Student: How does an antibody grip a site where leucine and methionine lie among lysines and glutamates? The target is a HicA family toxin from a type II toxin-antitoxin system.

Target: MKLPRDIGGEELANLLRKHGYQTTRQTGSHLRLTSSSRGKEHHVTVPKHKALRVGTLNSLLKDIASYLKMERQLLTEELFKK

Starting Fv: VH: QVQLQESGPGLVKPSETLSLTCTVSGGSINTPGFYQGWIRQPPGKGLEWIGSIYNAEITFYNPSLKSRVTISVDTSKNQFSLKMNSMTAADTAVYYCAREFRSRRRSPGDYGLAFVVYWGQGTLVTVSS VL: QSALTQPPSVSGAPGQRVAISCTGSSANVGSGYGVHWYQQLPRTAPKLLIYGDSKRFSGVPDRFSGSQSGTSASLVITGLQPEDEADYFCQSYDTSLSELVFGTGTKVTVL

In silico complex, binder last:
């Protein structure tokens, strides 16, 4: 599945809430999201850009999918399918 | 990788209740988008969906089987189960537990998904006097 | 219970192309929930090949491809290999019955 080119960091953070990610710290430029849905905590840092670069989004999703024990392609379908 | 394993009896007498359990390892049964279900295959024949459960509570059943099927979850053991009442010889089949991915179609221009990502090994259940 | 219609068997020599049809209705194959395909090797559980009409699942060789139009779908295997000898099932979601519906299955024989 193609990754969206128009999703920002805050929108991604909102979509990830169903997977247990909450914003636990933020700066002017970044959000730190934390999930403990798999027991052990997992932290990701998401730029606040209005549109994340595809490479950045891909790397974040690979990291998140690994933590959630999901295929990255299915995580993408779950998050971004209209 | 997520793995599924069925357990339960391989022989059931006519009119009795089948009880099977599926143990899920390497992933949570309560992962968003993922449903757990049961599918069966009579020897040498096609596949028939029995039912599914989502979020440990919301059940969906094949209308032709609904009156005699119950699917339940034990979240603490990461297991889900099938009970099927009033078994007959026609119910002899390999029973698979399944991990499904589903997403709803939200608007007319959108598409949905509903398919099986992972299957258990299958367990043969024979209904015989 | 209705099943999606597939040919009972198809065959091809190694290296050839085979196609498997899957025919249903507007409530299932045409429902907008995709058509999905499974390979079942002898005495084993089915395994996902294609989901969402044409998307290959992780680890599936690119010689497997899928398509859907109207109330029909197709799985194509190019470069047929001996290990492709198996049963193949299509599957859709029927929105009128709220159920997963499988095809009748197609045995692929490699000559």
């Amino acid at each position: 599945m193609k990754l969206p080119r128009d999703i920002g960091g805050e929108e991604l953070a909102n979509l990830l809430r169903k997977h247990g990610y909450q914003t636990t710290r933020q700066t002017g430029s970044h959000l730190r999201l934390t999930s403990s849905s798999r027991g052990k905590e997992h932290h990701v840092t998401v730029p606040k850009h209005k549109a994340l670069r595809v490479g950045t989004l891909n790397s974040l999703l690979k990291d998140i999918a690994s933590y959630l024990k999901m295929e990255r392609q299915l995580l993408t379908e779950e998050l971004f399918k209209k | 990788q997520v793995q599924l394993q069925e357990s339960g009896p391989g022989l059931v007498k006519p009119s009795e209740t089948l009880s099977l359990t599926c143990t899920v390892s390497g992933g949570s049964i309560n992962t968003p988008g993922f449903y757990q279900g049961w599918i069966r295959q009579p020897p040498g024949k096609g596949l028939e969906w029995i039912g599914s459960i989502y979020n440990a509570e919301i059940t969906f059943y094949n209308p032709s089987l609904k009156s005699r099927v119950t699917i339940s979850v034990d979240t603490s053991k990461n297991q889900f189960s099938l009970k099927m009442n009033s078994m007959t010889a026609a119910d002899t089949a390999v029973y698979y537990c399944a991990r499904e991915f589903r997403s709803r179609r939200r608007s007319p221009g959108d598409y949905g998904l509903a398919f099986v990502v992972y299957w258990g090994q299958g367990t043969l259940v024979t209904v015989s006097s | 219970q209705s099943a999606l219609t597939q040919p009972p068997s198809v065959s091809g020599a190694p290296g050839q192309r085979v196609a498997i049809s899957c025919t249903g209705s507007s409530a299932n194959v045409g429902s907008g929930y995709g058509v999905h395909w499974y390979q079942q090797l002898p005495r084993t559980a089915p395994k996902l090949l294609i989901y969402g009409d044409s998307k290959r699942f992780s680890g599936v060789p690119d010689r497997f491809s899928g398509s859907q139009s109207g109330t029909s779908a197709s799985l194509v295997i190019t470069g047929l290999q001996p290990e492709d000898e198996a049963d193949y099932f299509c599957q859709s979601y029927d929105t009128s019955l709220s159920e997963l519906v499988f095809g009748t299955g197609t045995k692929v024989t490699v000559l």

Tutor: It must cover greasy side chains without leaving their charged neighbours unpartnered. All structures and outcomes here are computed, not measured. Numbering runs sequentially along each chain, without an antibody scheme. Each mutant is compared with the baseline, the best design so far.

Student: Should I worry about heavy-chain G27Y and Y111F with light-chain F57V?

Tutor: Yes, predicted binding is far worse. Heavy-chain G27 skims target R38 and Y111 lies against target K81, while light-chain F57 rests on target E71. The mutant has no reliable pose, so the cause is unclear.

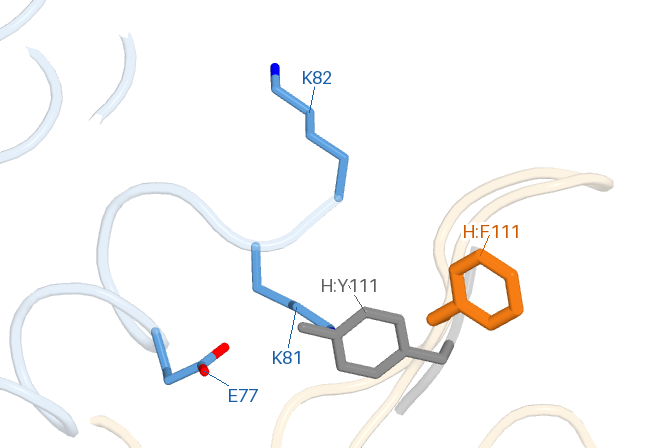
Heavy-chain Y111F beside target E77, K81 and K82, with the old side chain gray, the new orange and the target blue. Dashes in these pictures mark polar contacts in a single prediction; the description keeps to bonds found in a majority of the models.

Student: Does heavy-chain G33S with light-chain F57L and S58D sacrifice binding?

Tutor: No, predicted strength is about the same, so the baseline stays. Heavy-chain S33 still only grazes target E78. Light-chain L57 gives up the ring's contact with target E71, while D58 keeps the backbone hydrogen bond to target Q73, which needs no particular side chain.

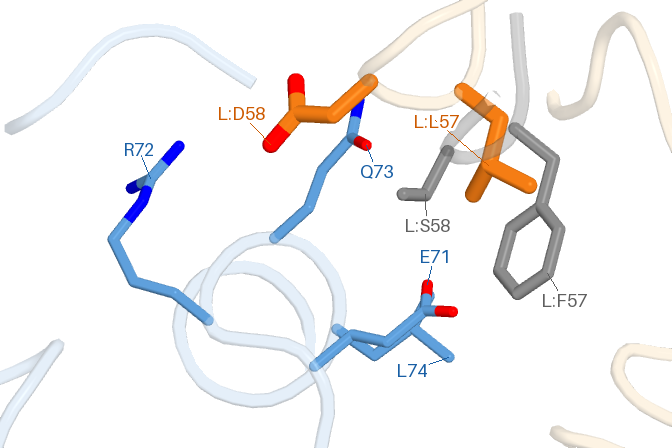
Light-chain S58D and F57L near target E71, R72, Q73 and L74.

Student: After heavy-chain D110S with light-chain F57L and S58D, how well does it bind?

Tutor: Better, by prediction, and this becomes the baseline. Heavy-chain position 110, in CDR-H3, loses its salt bridge to target K81, but heavy-chain S103 and L113 now engage that lysine. Light-chain D58 also settles against target Q73. Perhaps serine lets the loop fit better, though no edit is isolated.

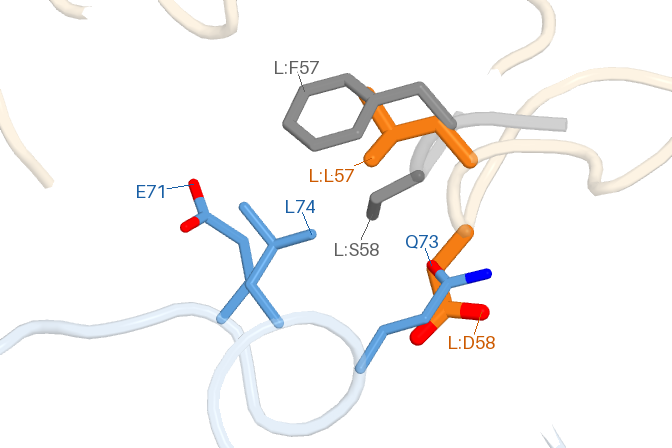
Light-chain F57L and S58D near target E71, Q73 and L74.

Student: Would you keep or drop heavy-chain P32L and F34Y?

Tutor: Keep both as the new baseline; predicted binding improves greatly. In CDR-H1, leucine retains proline's contacts with target K18 and H19 and also reaches E78. Tyrosine still covers target M70 and L74, while its hydroxyl bonds to the backbone and side chain of E71. Either edit may drive the gain.

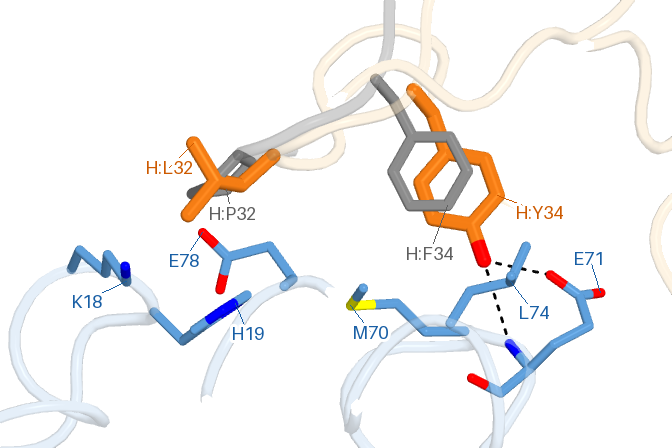
Heavy-chain P32L and F34Y with target K18, H19, M70, E71, L74 and E78.

Student: Say what heavy-chain L32P and Y34F with light-chain T95D do to the interaction.

Tutor: They loosen it greatly in the model. Heavy-chain P32 falls short of target E78, and F34 cannot hydrogen-bond to target E71. Light-chain position 95 has no steady contact either way, so the reversions are the likelier cause.

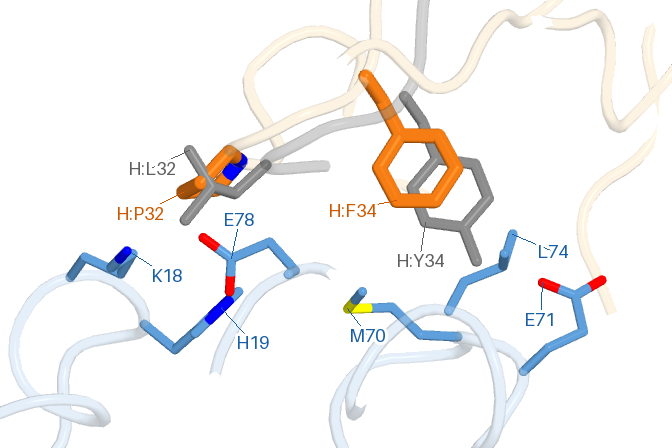
Heavy-chain L32P and Y34F with target K18, H19, M70, E71, L74 and E78.

Student: Are heavy-chain Y111R, F115Y and V117L harmful or helpful?

Tutor: Very harmful, by prediction. In the baseline, heavy-chain Y111 hydrogen-bonds to target E77, while F115 and V117 cover target L74. Added polarity or bulk might spoil that greasy patch, but no credible pose emerges to confirm it.

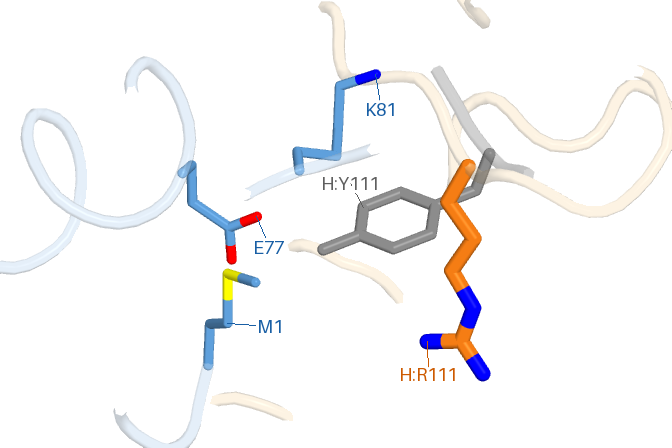
Heavy-chain Y111R, overlaid on the baseline pose, near target M1, E77 and K81.

Student: Might heavy-chain Y34S, S110T and G112K wreck binding?

Tutor: Yes, predicted binding falls sharply, with no dependable pose. Serine is probably too small to replace the ring over target M70 and L74. The new lysine could also repel target K81, and threonine might disturb serine's fit against target K82.

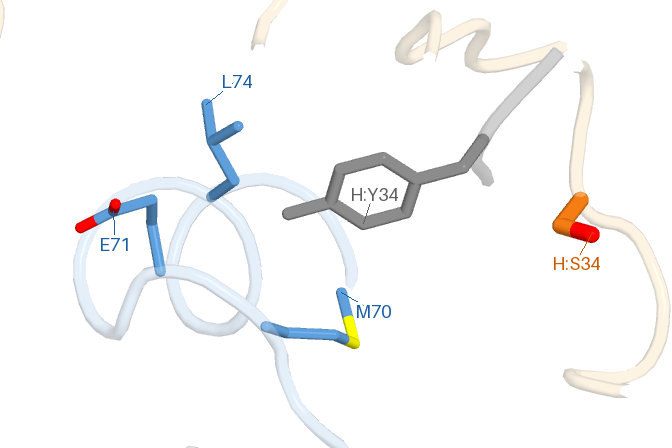
Heavy-chain Y34S beside target M70, E71 and L74.

Student: Do heavy-chain S103N and R106M with light-chain L57F cost strength?

Tutor: Yes, a great deal of predicted strength. Heavy-chain S103 hydrogen-bonds to target K81, and R106 leans on target K82. Methionine would remove a like charge near target K18, yet the mutant finds no convincing pose, leaving the loss unexplained.

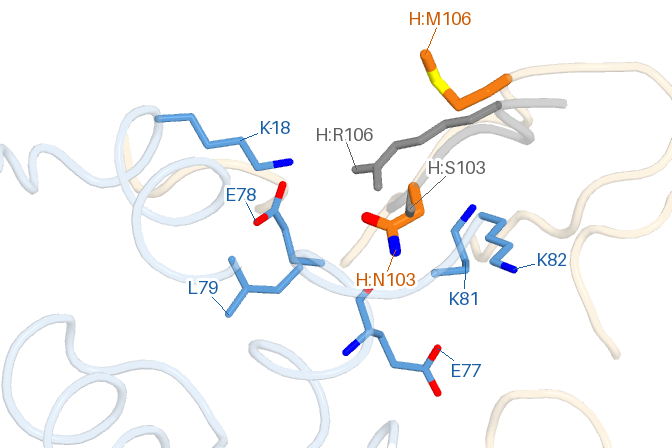
Heavy-chain S103N and R106M, overlaid on the baseline pose, near target K18, E78, K81 and K82.

Student: How well does it bind after heavy-chain L32F and Y111R?

Tutor: Far less well, the model suggests. Phenylalanine touches the same target residues as leucine. Arginine loses tyrosine's contacts with target E77 and K81, making only a backbone bond with K82. That seems the likelier problem, although the edits come together.

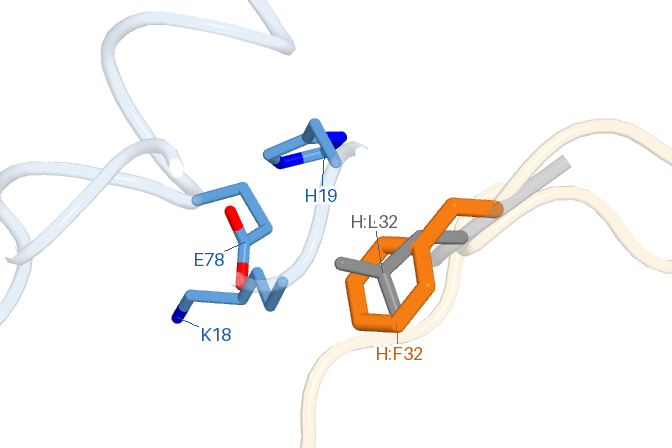
Heavy-chain L32F beside target K18, H19 and E78.

Student: Keep or drop heavy-chain S110D with light-chain L57I?

Tutor: Drop it; predicted binding suffers. Aspartate regains the salt bridge to target K81 but loses serine's bond to the K82 backbone, and heavy-chain R106 leaves that residue. Isoleucine, like leucine, only brushes target Q73. Exposed salt bridges compete with water, so they may add little.

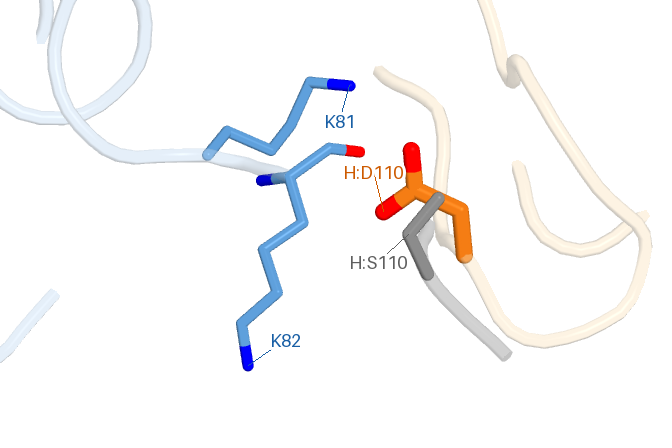
Heavy-chain S110D beside target K81 and K82.

Student: What do heavy-chain G26E, S103D and R106D do to the interaction?

Tutor: They weaken it greatly in the prediction. These positions sit near target K69, K81 and K82, so acids look suitable, yet no trustworthy pose results. Charge matching may not compensate for a disturbed loop shape.

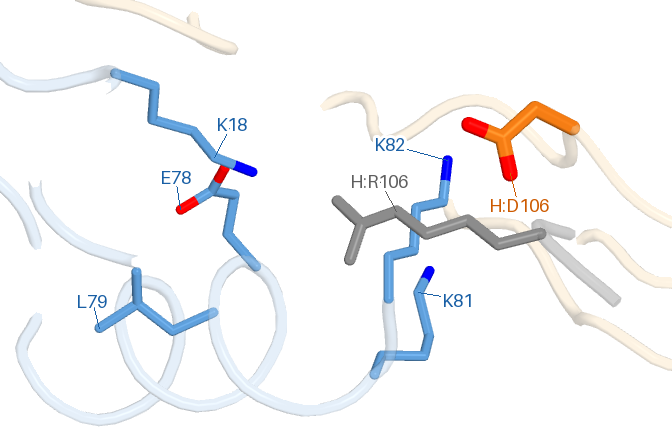
Heavy-chain R106D near target K18, E78, K81 and K82.

Student: Is heavy-chain L113I with light-chain L57K harmful or helpful?

Tutor: Predicted to be very harmful. Heavy-chain L113 spans target E77 and K81, whereas isoleucine reaches only E77, and other heavy-chain contacts slip. Light-chain K57 merely skims target E71 and Q73. Branching nearer the backbone may fit poorly here.

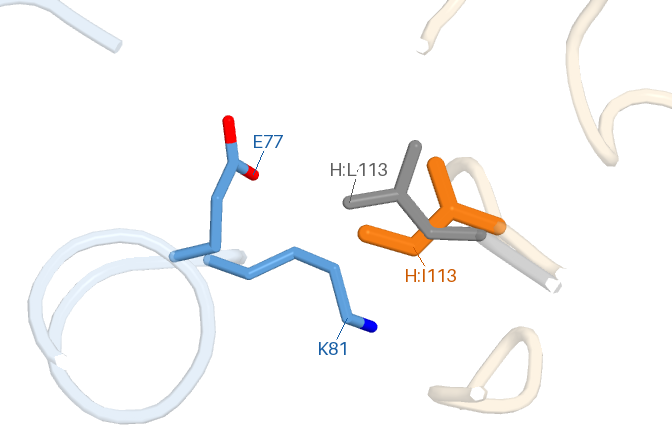
Heavy-chain L113I beside target E77 and K81.

Student: Should heavy-chain L32P and S110D worry me?

Tutor: Yes, binding is expected to be much worse. Proline holds only target H19, losing K18 and E78. Aspartate again pairs with target K81, while heavy-chain S103 loses its bond to it. The salt bridge apparently cannot offset these losses.

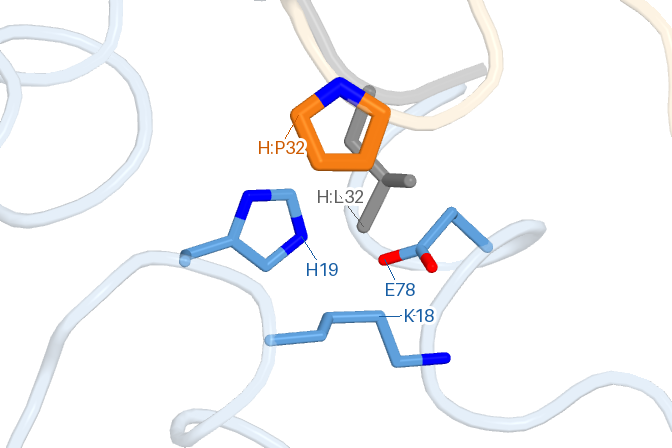
Heavy-chain L32P beside target K18, H19 and E78.

Student: Do heavy-chain S107T and S110N with light-chain Y51V sacrifice strength?

Tutor: Yes, predicted strength drops steeply. Both serines sit by target K82. Light-chain Y51, a framework residue, covers target L74 and hydrogen-bonds to E77. Valine lacks that reach and hydroxyl, but without a reliable pose this explanation is tentative.

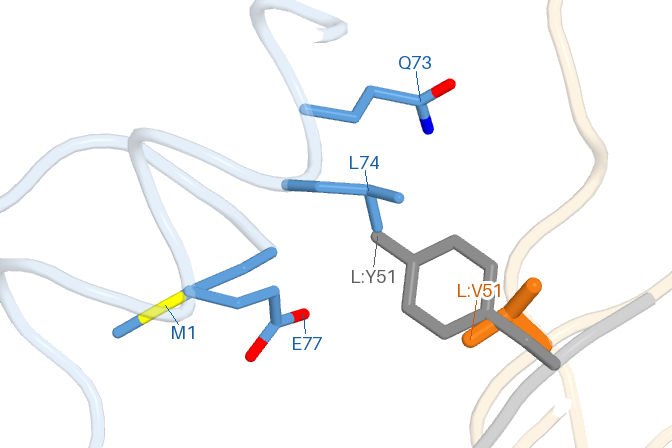
Light-chain Y51V, overlaid on the baseline pose, near target Q73, L74 and E77.

Student: After heavy-chain G27A and I58S with light-chain E99I, how well does it bind?

Tutor: Better in the model, making this the baseline. Heavy-chain A27 grazes target K69 as glycine does, and the other edited positions make no steady contact. Heavy-chain T31 even loses its bond to target R38. The contacts don't explain the gain.

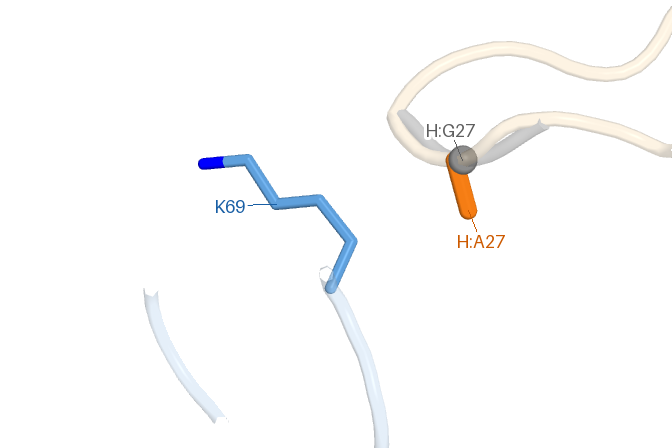
Heavy-chain G27A beside target K69.

Student: Would you keep heavy-chain Y34T and L113F with light-chain L57Y?

Tutor: Drop it; predicted binding suffers badly. Threonine loses target M70 and E71 and hardly reaches L74. Phenylalanine retains leucine's partners, and the new tyrosine meets target Q73, but heavy-chain S110 leaves target K82. Losing the CDR-H1 ring is a plausible cause.

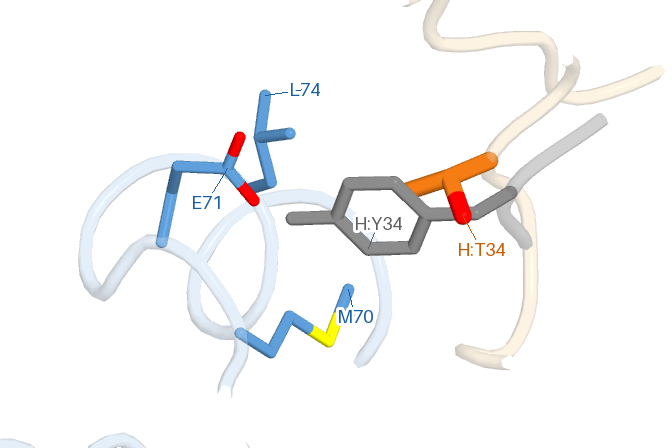
Heavy-chain Y34T beside target M70, E71 and L74.

Student: What do heavy-chain A27W, N30T and F115Y do to the interaction?

Tutor: They loosen it severely, by prediction, leaving no credible pose. Heavy-chain A27 and N30 only skirt target K69 and R38. Tryptophan may crowd its loop, or tyrosine's hydroxyl may sit badly against target L74.

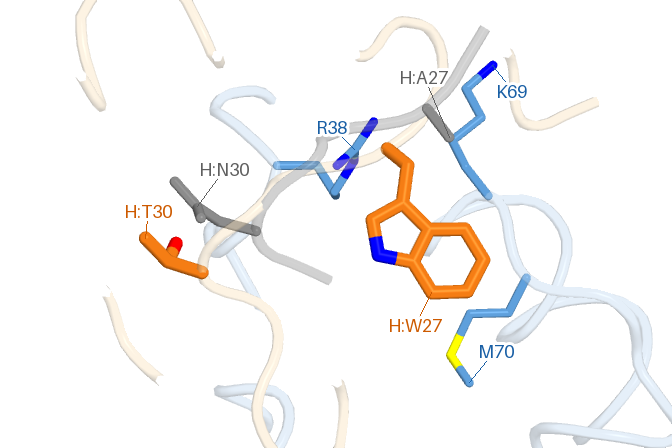
Heavy-chain A27W and N30T near target R38, K69 and M70.

Student: Which design is best overall?

Tutor: The one carrying heavy-chain G27A, P32L, F34Y, I58S and D110S with light-chain F57L, S58D and E99I. Its modelled interface is confident, and its predicted binding is far better than the starting design's.

Final Fv: VH: QVQLQESGPGLVKPSETLSLTCTVSGASINTLGYYQGWIRQPPGKGLEWIGSIYNAESTFYNPSLKSRVTISVDTSKNQFSLKMNSMTAADTAVYYCAREFRSRRRSPGSYGLAFVVYWGQGTLVTVSS VL: QSALTQPPSVSGAPGQRVAISCTGSSANVGSGYGVHWYQQLPRTAPKLLIYGDSKRLDGVPDRFSGSQSGTSASLVITGLQPEDEADYFCQSYDTSLSILVFGTGTKVTVL

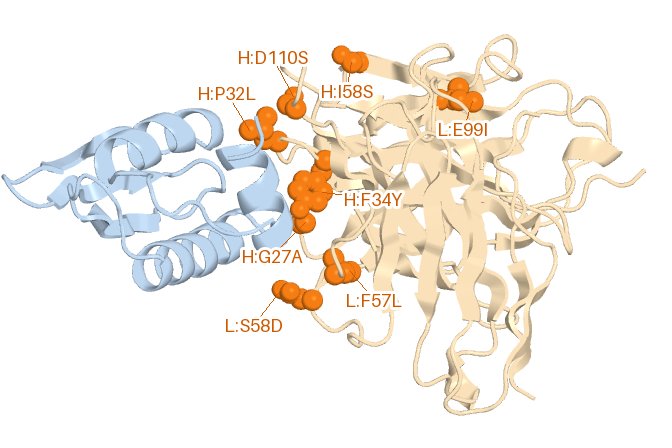
The final complex, with the target pale blue, the binder pale orange and changed side chains as orange spheres.

Student: So what does this target want?

Tutor: The predictions favor greasy cover edged with hydrogen bonds. Heavy-chain F101, F115 and V117 cover target L74. Heavy-chain Y34 and light-chain Y51 join them while bonding to target E71 and E77 respectively, and heavy-chain L32 spans target K18, H19 and E78.

Around target K81 and K82, they favor small hydroxyl side chains at heavy-chain 103 and 110, tyrosine at 111 and leucine at 113. Light-chain K55 and D58 supply salt bridges to target E77 and R72.

They discourage shrinking or replacing those tyrosines, adding acids to CDR-H3 just to match lysines, and putting large rings at heavy-chain 27. Since the edits come in groups, each single-position preference remains an inference.